Side-chain swaps in a minibinder against cytochrome c551

The target is cytochrome c551 from Sulfuriferula: MKMTFKIIAATCLTLSLNAHAETGMSMAQKNACMTCHSVEKKIVGPAFMDVSSKYRTELSSMVFKKPADKVTAENAIEDKLVEKVQKGGSGVWGEIPMPPHPQAKVGDLHVIVKWILSLK

The starting binder is: PNPKIFDLIAKELEKNASLEHLLNAAEGLYEDIIDLAAFIAEEDEEDEEKREEDEEALEFRIVFYEVLLEAIKKAQ

Folding the sequences together gives this model.
Amino acid sequence: MKMTFKIIAATCLTLSLNAHAETGMSMAQKNACMTCHSVEKKIVGPAFMDVSSKYRTELSSMVFKKPADKVTAENAIEDKLVEKVQKGGSGVWGEIPMPPHPQAKVGDLHVIVKWILSLK
Amino acid sequence: PNPKIFDLIAKELEKNASLEHLLNAAEGLYEDIIDLAAFIAEEDEEDEEKREEDEEALEFRIVFYEVLLEAIKKAQ
């Protein structure tokens, strides 16, 4: 009785602490992103860590007059990636196209893209 | 869909994907196919161009699913 009670409590607490990180990955899985992608390894499309590294490098090469200009550039990258997921296409990462996702909710795509861009 | 693209997809899966990845991908893609098919079924009938685009997206997923199943057979 006491051992099972402690196990249940620990499990619930662990799940709660991971909610934000799993929300992005969970939404990526729910929208079938992980069919072609993984976090660390290329499958059919690029690894998500390669995507975040590309845009982090791009941002680091820019000169911003004001701190707000960096935030604007970050938001533009997020918006561009959300649009890429919605419409699909090829070119930046290779000739195999990412299929469009017309059923995906824009808000969910922003959560997924923010999560991807946070990967180090 | 372009059949050469699916040959490229099959090669990338064979090169890069574990059996565990392939099995999870097949489960996720199957659910995504069902969700997109339901989305298309509830679309506004007046926009035939949009419907045709979405049906092409669905067809792409169906062919991809067949490629995944073949990759799973090869990996077992």

All structures and outcomes here are computed predictions, not laboratory measurements.

1. The first candidate puts methionine in place of the binder's Phe6, which has no lasting target contact, and tyrosine in place of Asp54, which rests against target Pro102 from helix 3. By the model's reckoning, it binds more strongly and becomes the working design. Met6 stays off the target, while Tyr54 keeps the proline contact. An aromatic ring plausibly suits proline better than a carboxylate does, though neither swap is tested alone.

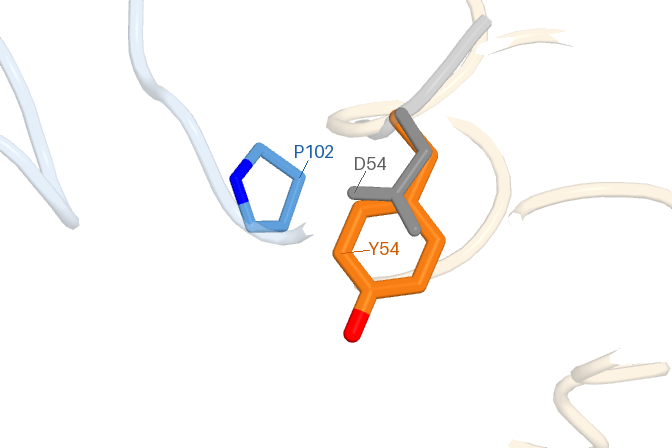
Tyrosine replacing Asp54 beside target Pro102, with the old side chain gray, the new one orange and target residues blue. These views use one predicted model apiece and draw its polar contacts as dashes; the discussion ignores those that don't recur across predictions.

2. Next come phenylalanine in place of Leu13, which meets target Val44 from helix 1, and threonine in place of Leu68, which grazes target Thr35. We see much looser predicted binding. Phe13 reaches target Ile43 as well as Val44, but binder Ile9 loses Val44 and Thr68 has no stable contact. The ring may crowd its neighbor, or threonine may weaken the binder's core.

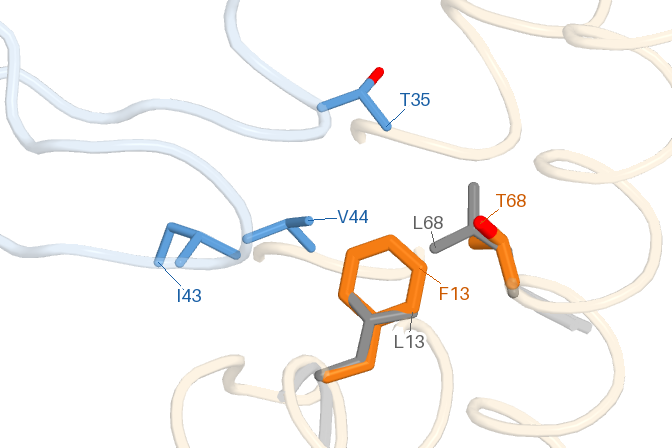
Phenylalanine at 13 and threonine at 68, with target Thr35, Ile43 and Val44.

3. This candidate has tyrosine in place of Ile9, which lies against target Val44 and Ile96, and threonine in place of Leu29, which brushes target Thr35. Predicted affinity falls. Tyr9 keeps both contacts and adds a hydrogen bond to the backbone of target Pro97, while Thr29 still brushes Thr35. Binder Asp32 loses its contacts with target Ala32 and Gln103, so the new bond may come at the price of a shifted fit.

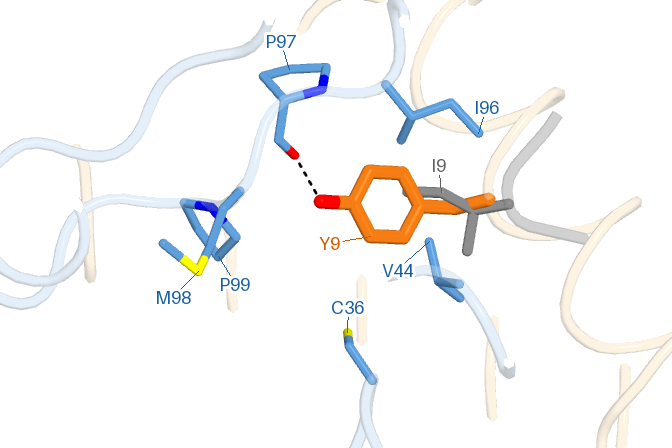
Tyrosine replacing Ile9, with target Cys36, Val44 and Ile96 through Pro99.

4. Methionine goes in place of Phe60, which sits on target Pro99 from helix 3. The model rates this a far weaker binder, even though Met60 touches target Pro97, Pro99 and Pro100. A flat, rigid ring probably supports this proline-rich loop better than a flexible chain that reaches more of it.

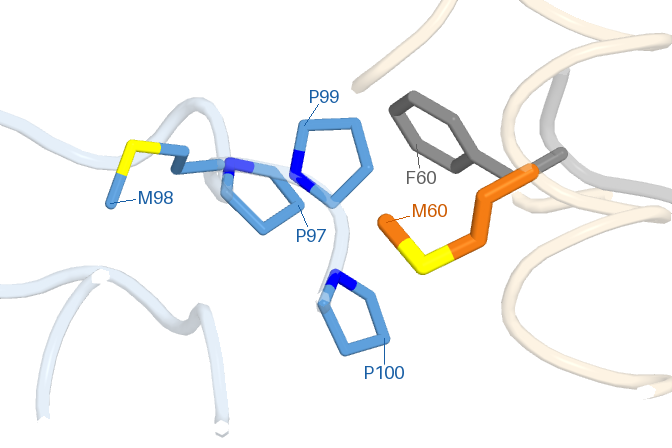
Methionine replacing Phe60, with target Pro97 through Pro100.

5. One turn along, methionine goes in place of Phe64, which presses against target Thr35 and Cys36. The predicted result is looser binding. Met64 only skims those residues, suggesting that in this setting it fills the space less well than the ring.

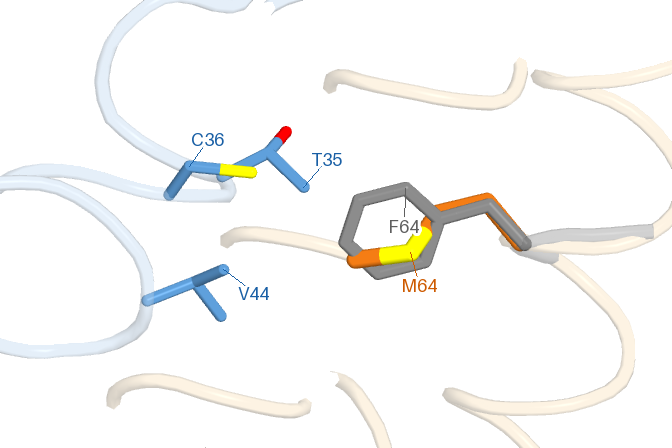
Methionine replacing Phe64, with target Thr35, Cys36 and Val44.

6. Here leucine goes in place of Asp32, which touches target Ala32 and hydrogen-bonds to target Gln103 from helix 2, and methionine in place of Leu68, at the edge of target Thr35. Computed affinity drops. Leu32 touches both of the aspartate's partners but cannot make the hydrogen bond, and Met68 remains peripheral. Binder Arg61 gains contacts with target Pro99 and His101, to no net benefit. Position 32 may prefer a polar group, although Met68 could share the blame.

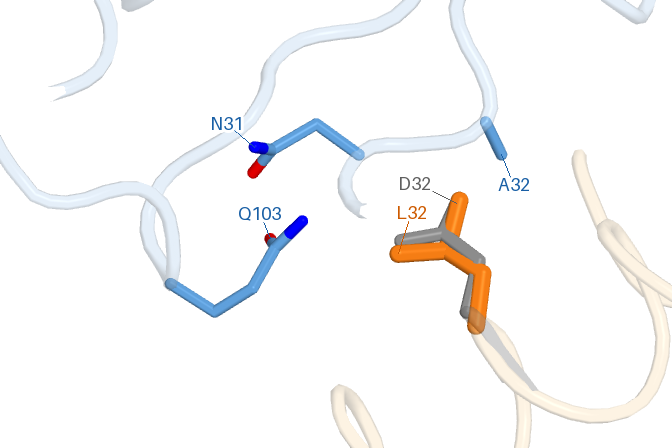
Leucine replacing Asp32, with target Asn31, Ala32 and Gln103.

7. This candidate combines leucine in place of Ala17, a loop residue grazing target Ile43; glutamine in place of His21, which touches Ile43 and hydrogen-bonds to the backbone of target Met34 and Thr35; and serine in place of Ala25, which rests on Thr35. By the model's estimate, it is much weaker. Leu17 settles against Ile43, but Gln21 holds no lasting contact and Ser25 hardly reaches Thr35. Losing the histidine's bonds is a likely cause, though the three effects cannot be separated.

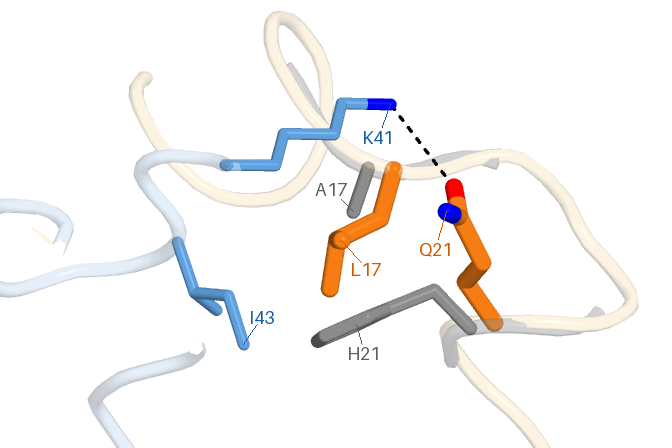
Glutamine at 21 and leucine at 17 near target Lys41 and Ile43, with the old binder laid onto the new pose.

8. Glutamate goes in place of Phe39, which covers target Pro102 and Gln103 from helix 2. We get looser binding in the prediction. Glu39 keeps only a glancing contact with Gln103, and binder Leu36 also loses Pro102. A charged group is probably a poor substitute for the ring's broad nonpolar face.

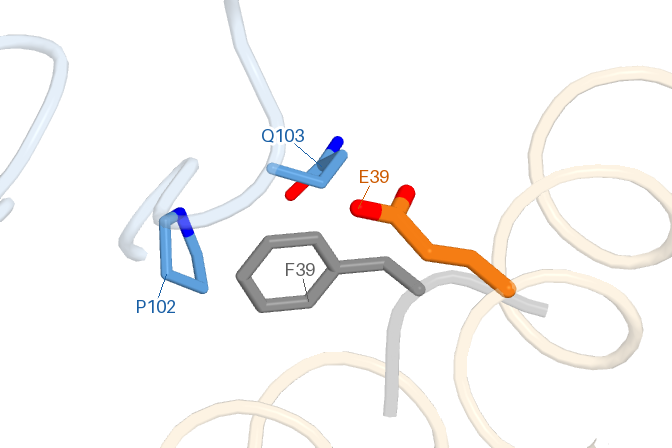
Glutamate replacing Phe39, with target Pro102 and Gln103.

9. Glutamate goes in place of Gly28, a helix 2 residue that scarcely touches target Ala32. Predicted affinity rises, and this becomes the working design. Glu28 lies against target Gln29, Ala32 and Met34, and hydrogen-bonds to the backbone of Met34 and Thr35 and to the Thr35 side chain. It appears to fill an empty space lined with polar partners, and replacing glycine may also steady the helix.

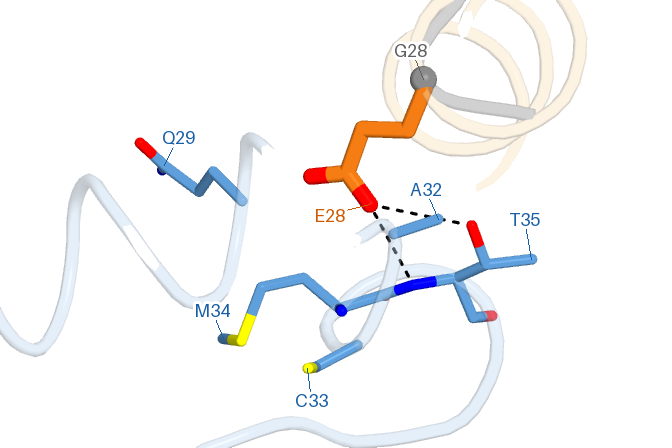
Glutamate replacing Gly28, with target Gln29 and Ala32 through Thr35.

10. Now come glutamate in place of Lys4, which has no regular target contact; asparagine in place of Leu8, which touches target Glu95 and Ile96; and proline in place of Arg61, which hydrogen-bonds to the backbone of target Pro100. The model makes this a far weaker binder. Asn8 retains only Ile96, and neither Glu4 nor Pro61 engages the target. Besides removing a hydrogen bond, proline could well distort helix 3.

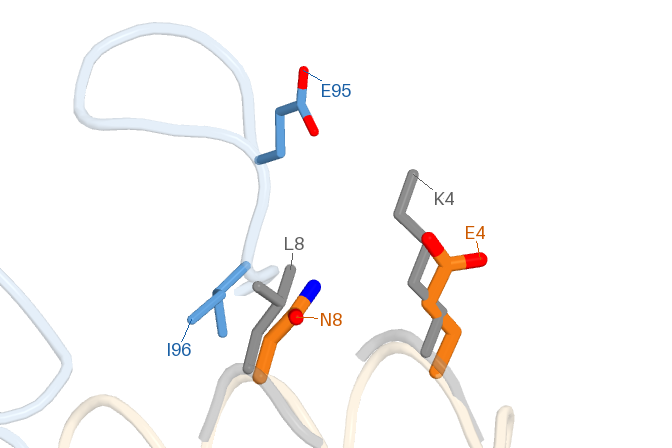
Asparagine at 8 and glutamate at 4, with target Glu95 and Ile96.

11. Phenylalanine goes in place of Ile9, between target Val44 and Ile96, and threonine in place of His21, which touches target Ile43 and bonds to the backbone of target Met34 and Thr35. The expected result is looser binding. Phe9 loses Ile96, and Thr21 keeps Ile43 but neither hydrogen bond, probably because it is too short. Either swap could be responsible.

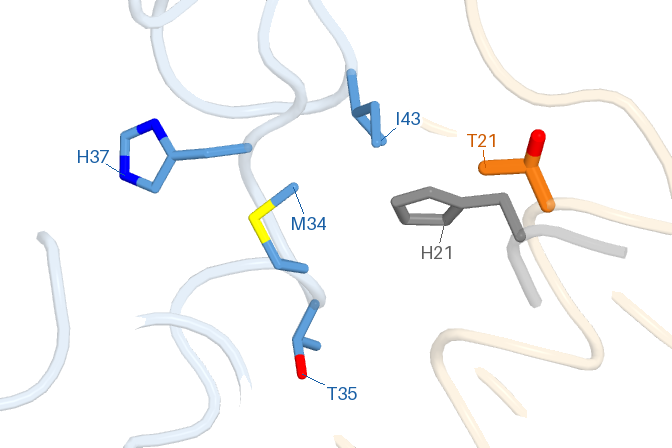
Threonine replacing His21, with target Met34, Thr35, His37 and Ile43.

12. Alanine goes in place of Glu12, which forms a salt bridge with target Lys42 and leans on target Val44 from helix 1. Computed affinity falls sharply. The model cannot place this binder with confidence, so its contacts are uncertain, but the missing charge pair is the natural suspect.

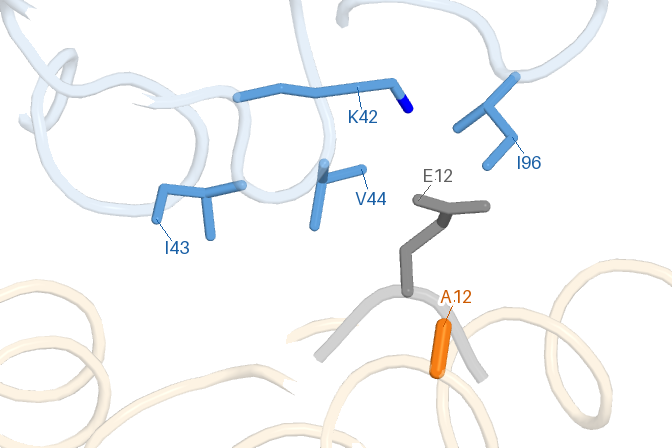
Alanine replacing Glu12 near target Lys42, Ile43, Val44 and Ile96, with the variant laid onto the earlier design's pose.

13. This candidate has tyrosine in place of Leu8, beside target Glu95 and Ile96, and leucine in place of Arg61, which bonds to the backbone of target Pro100. The model judges it much weaker. Tyr8 touches only Ile96, Leu61 just grazes target Pro99, and binder Glu28 loses its bond to the target's Thr35 backbone. As in candidate 10, positions 8 and 61 change together, so either may account for the loss.

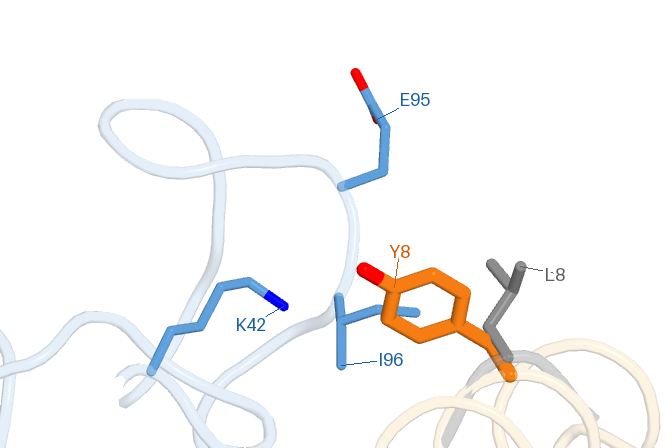
Tyrosine replacing Leu8, with target Lys42, Glu95 and Ile96.

14. Aspartate goes in place of Glu12, the partner of target Lys42 and Val44. Predicted binding holds about steady, and the working design keeps glutamate. Asp12 preserves both the salt bridge and the Val44 contact. Set beside the alanine result, this suggests that charge matters more here than exact length.

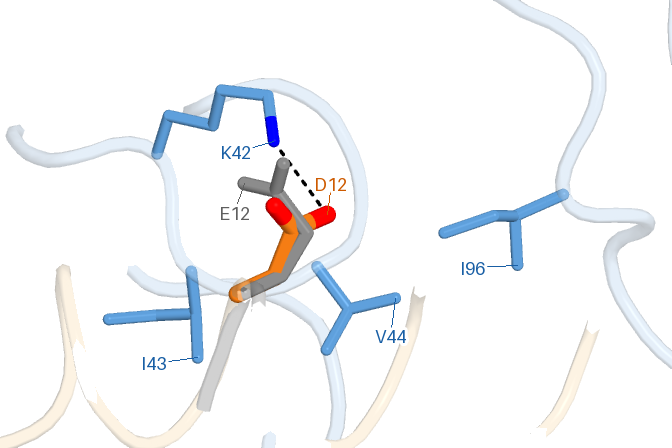
Aspartate replacing Glu12, with target Lys42, Ile43, Val44 and Ile96.

15. This candidate has isoleucine in place of Leu13, on target Val44; asparagine in place of Asp32, which touches target Ala32 and bonds to target Gln103; and methionine in place of Phe64, on target Thr35 and Cys36. Modelled affinity rises, and all three swaps enter the working design. Ile13 keeps Val44, and Met64 keeps only Thr35. Asn32 bonds to the backbone of target Lys30 and touches target Asn31 and Ala32, while binder Glu28 gains a bond to target Gln29. Since Met64 alone was unfavorable, the other swaps may outweigh it or change its surroundings. Unlike aspartate, asparagine can donate a hydrogen bond to a backbone carbonyl, which may help.

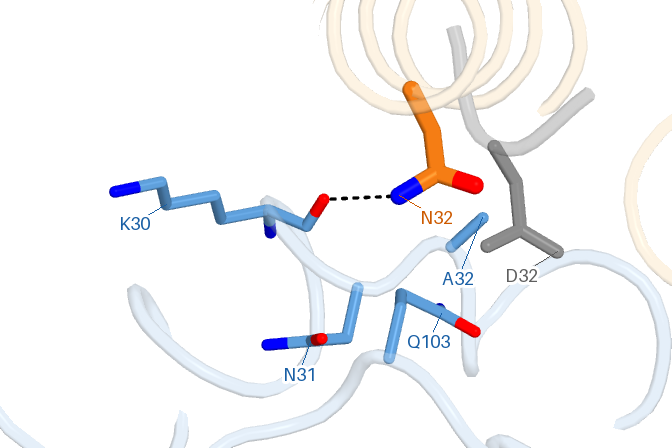
Asparagine replacing Asp32, with target Lys30, Asn31, Ala32 and Gln103.

16. Leucine goes in place of Asn16, a helix 1 residue that hydrogen-bonds to target Lys41 through backbone atoms, bonds to the backbone of target Ile43, and rests against Ile43. By the model's reckoning, binding is far weaker. Leu16 still touches Ile43, but both bonds disappear. The side chains are similar in size, so the polar amide is probably what secures this loop.

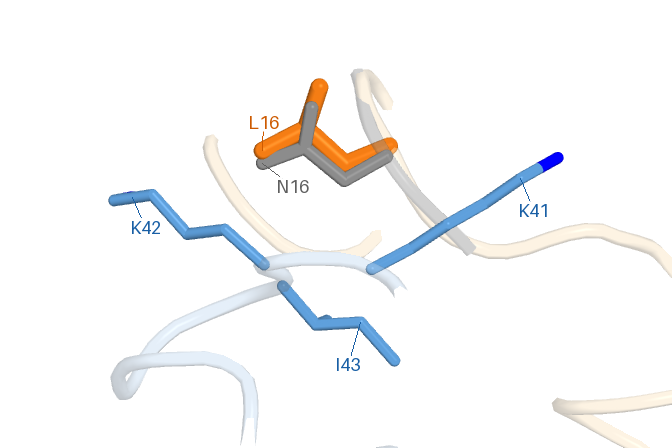
Leucine replacing Asn16, with target Lys41, Lys42 and Ile43.

The best design overall is candidate 15, carrying Met6, Ile13, Glu28, Asn32, Tyr54 and Met64. It has a confidently modelled interface and is predicted to bind far better than the starting binder.

Its sequence is: PNPKIMDLIAKEIEKNASLEHLLNAAEELYENIIDLAAFIAEEDEEDEEKREEYEEALEFRIVMYEVLLEAIKKAQ

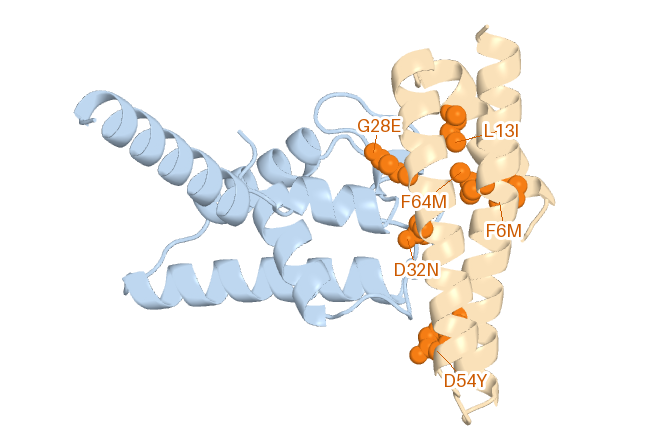
The final complex, with the target pale blue, the binder pale orange and side chains that differ from the start as orange spheres.

Against the target's Lys41 to Val44 loop, the predictions favor an acidic residue at binder position 12 and asparagine at 16. Beside them, aliphatic side chains at 8, 9 and 13 cover target Val44 and Ile96. Every candidate with an aromatic ring at one of those three positions fares worse, though always alongside another swap.

Along target Gln29 to Thr35, the predictions favor hydrogen-bonding side chains: histidine at binder position 21, glutamate at 28 and asparagine at 32. Glu28 has the clearest support, although its partner in the final design is target Gln29 rather than Met34 and Thr35. Position 64 supplies nonpolar contact with target Thr35, with no evidence that methionine itself improves on phenylalanine.

On target Pro99 to Gln103, the predictions favor phenylalanine at binder positions 39 and 60 and, less certainly, tyrosine at 54. Arg61 is prudent to keep, though it has no steady contact in the final design. The swaps to avoid are those that remove the charge at 12, make 16 nonpolar, or give up the rings at 39 and 60, even when the replacement touches more of the target.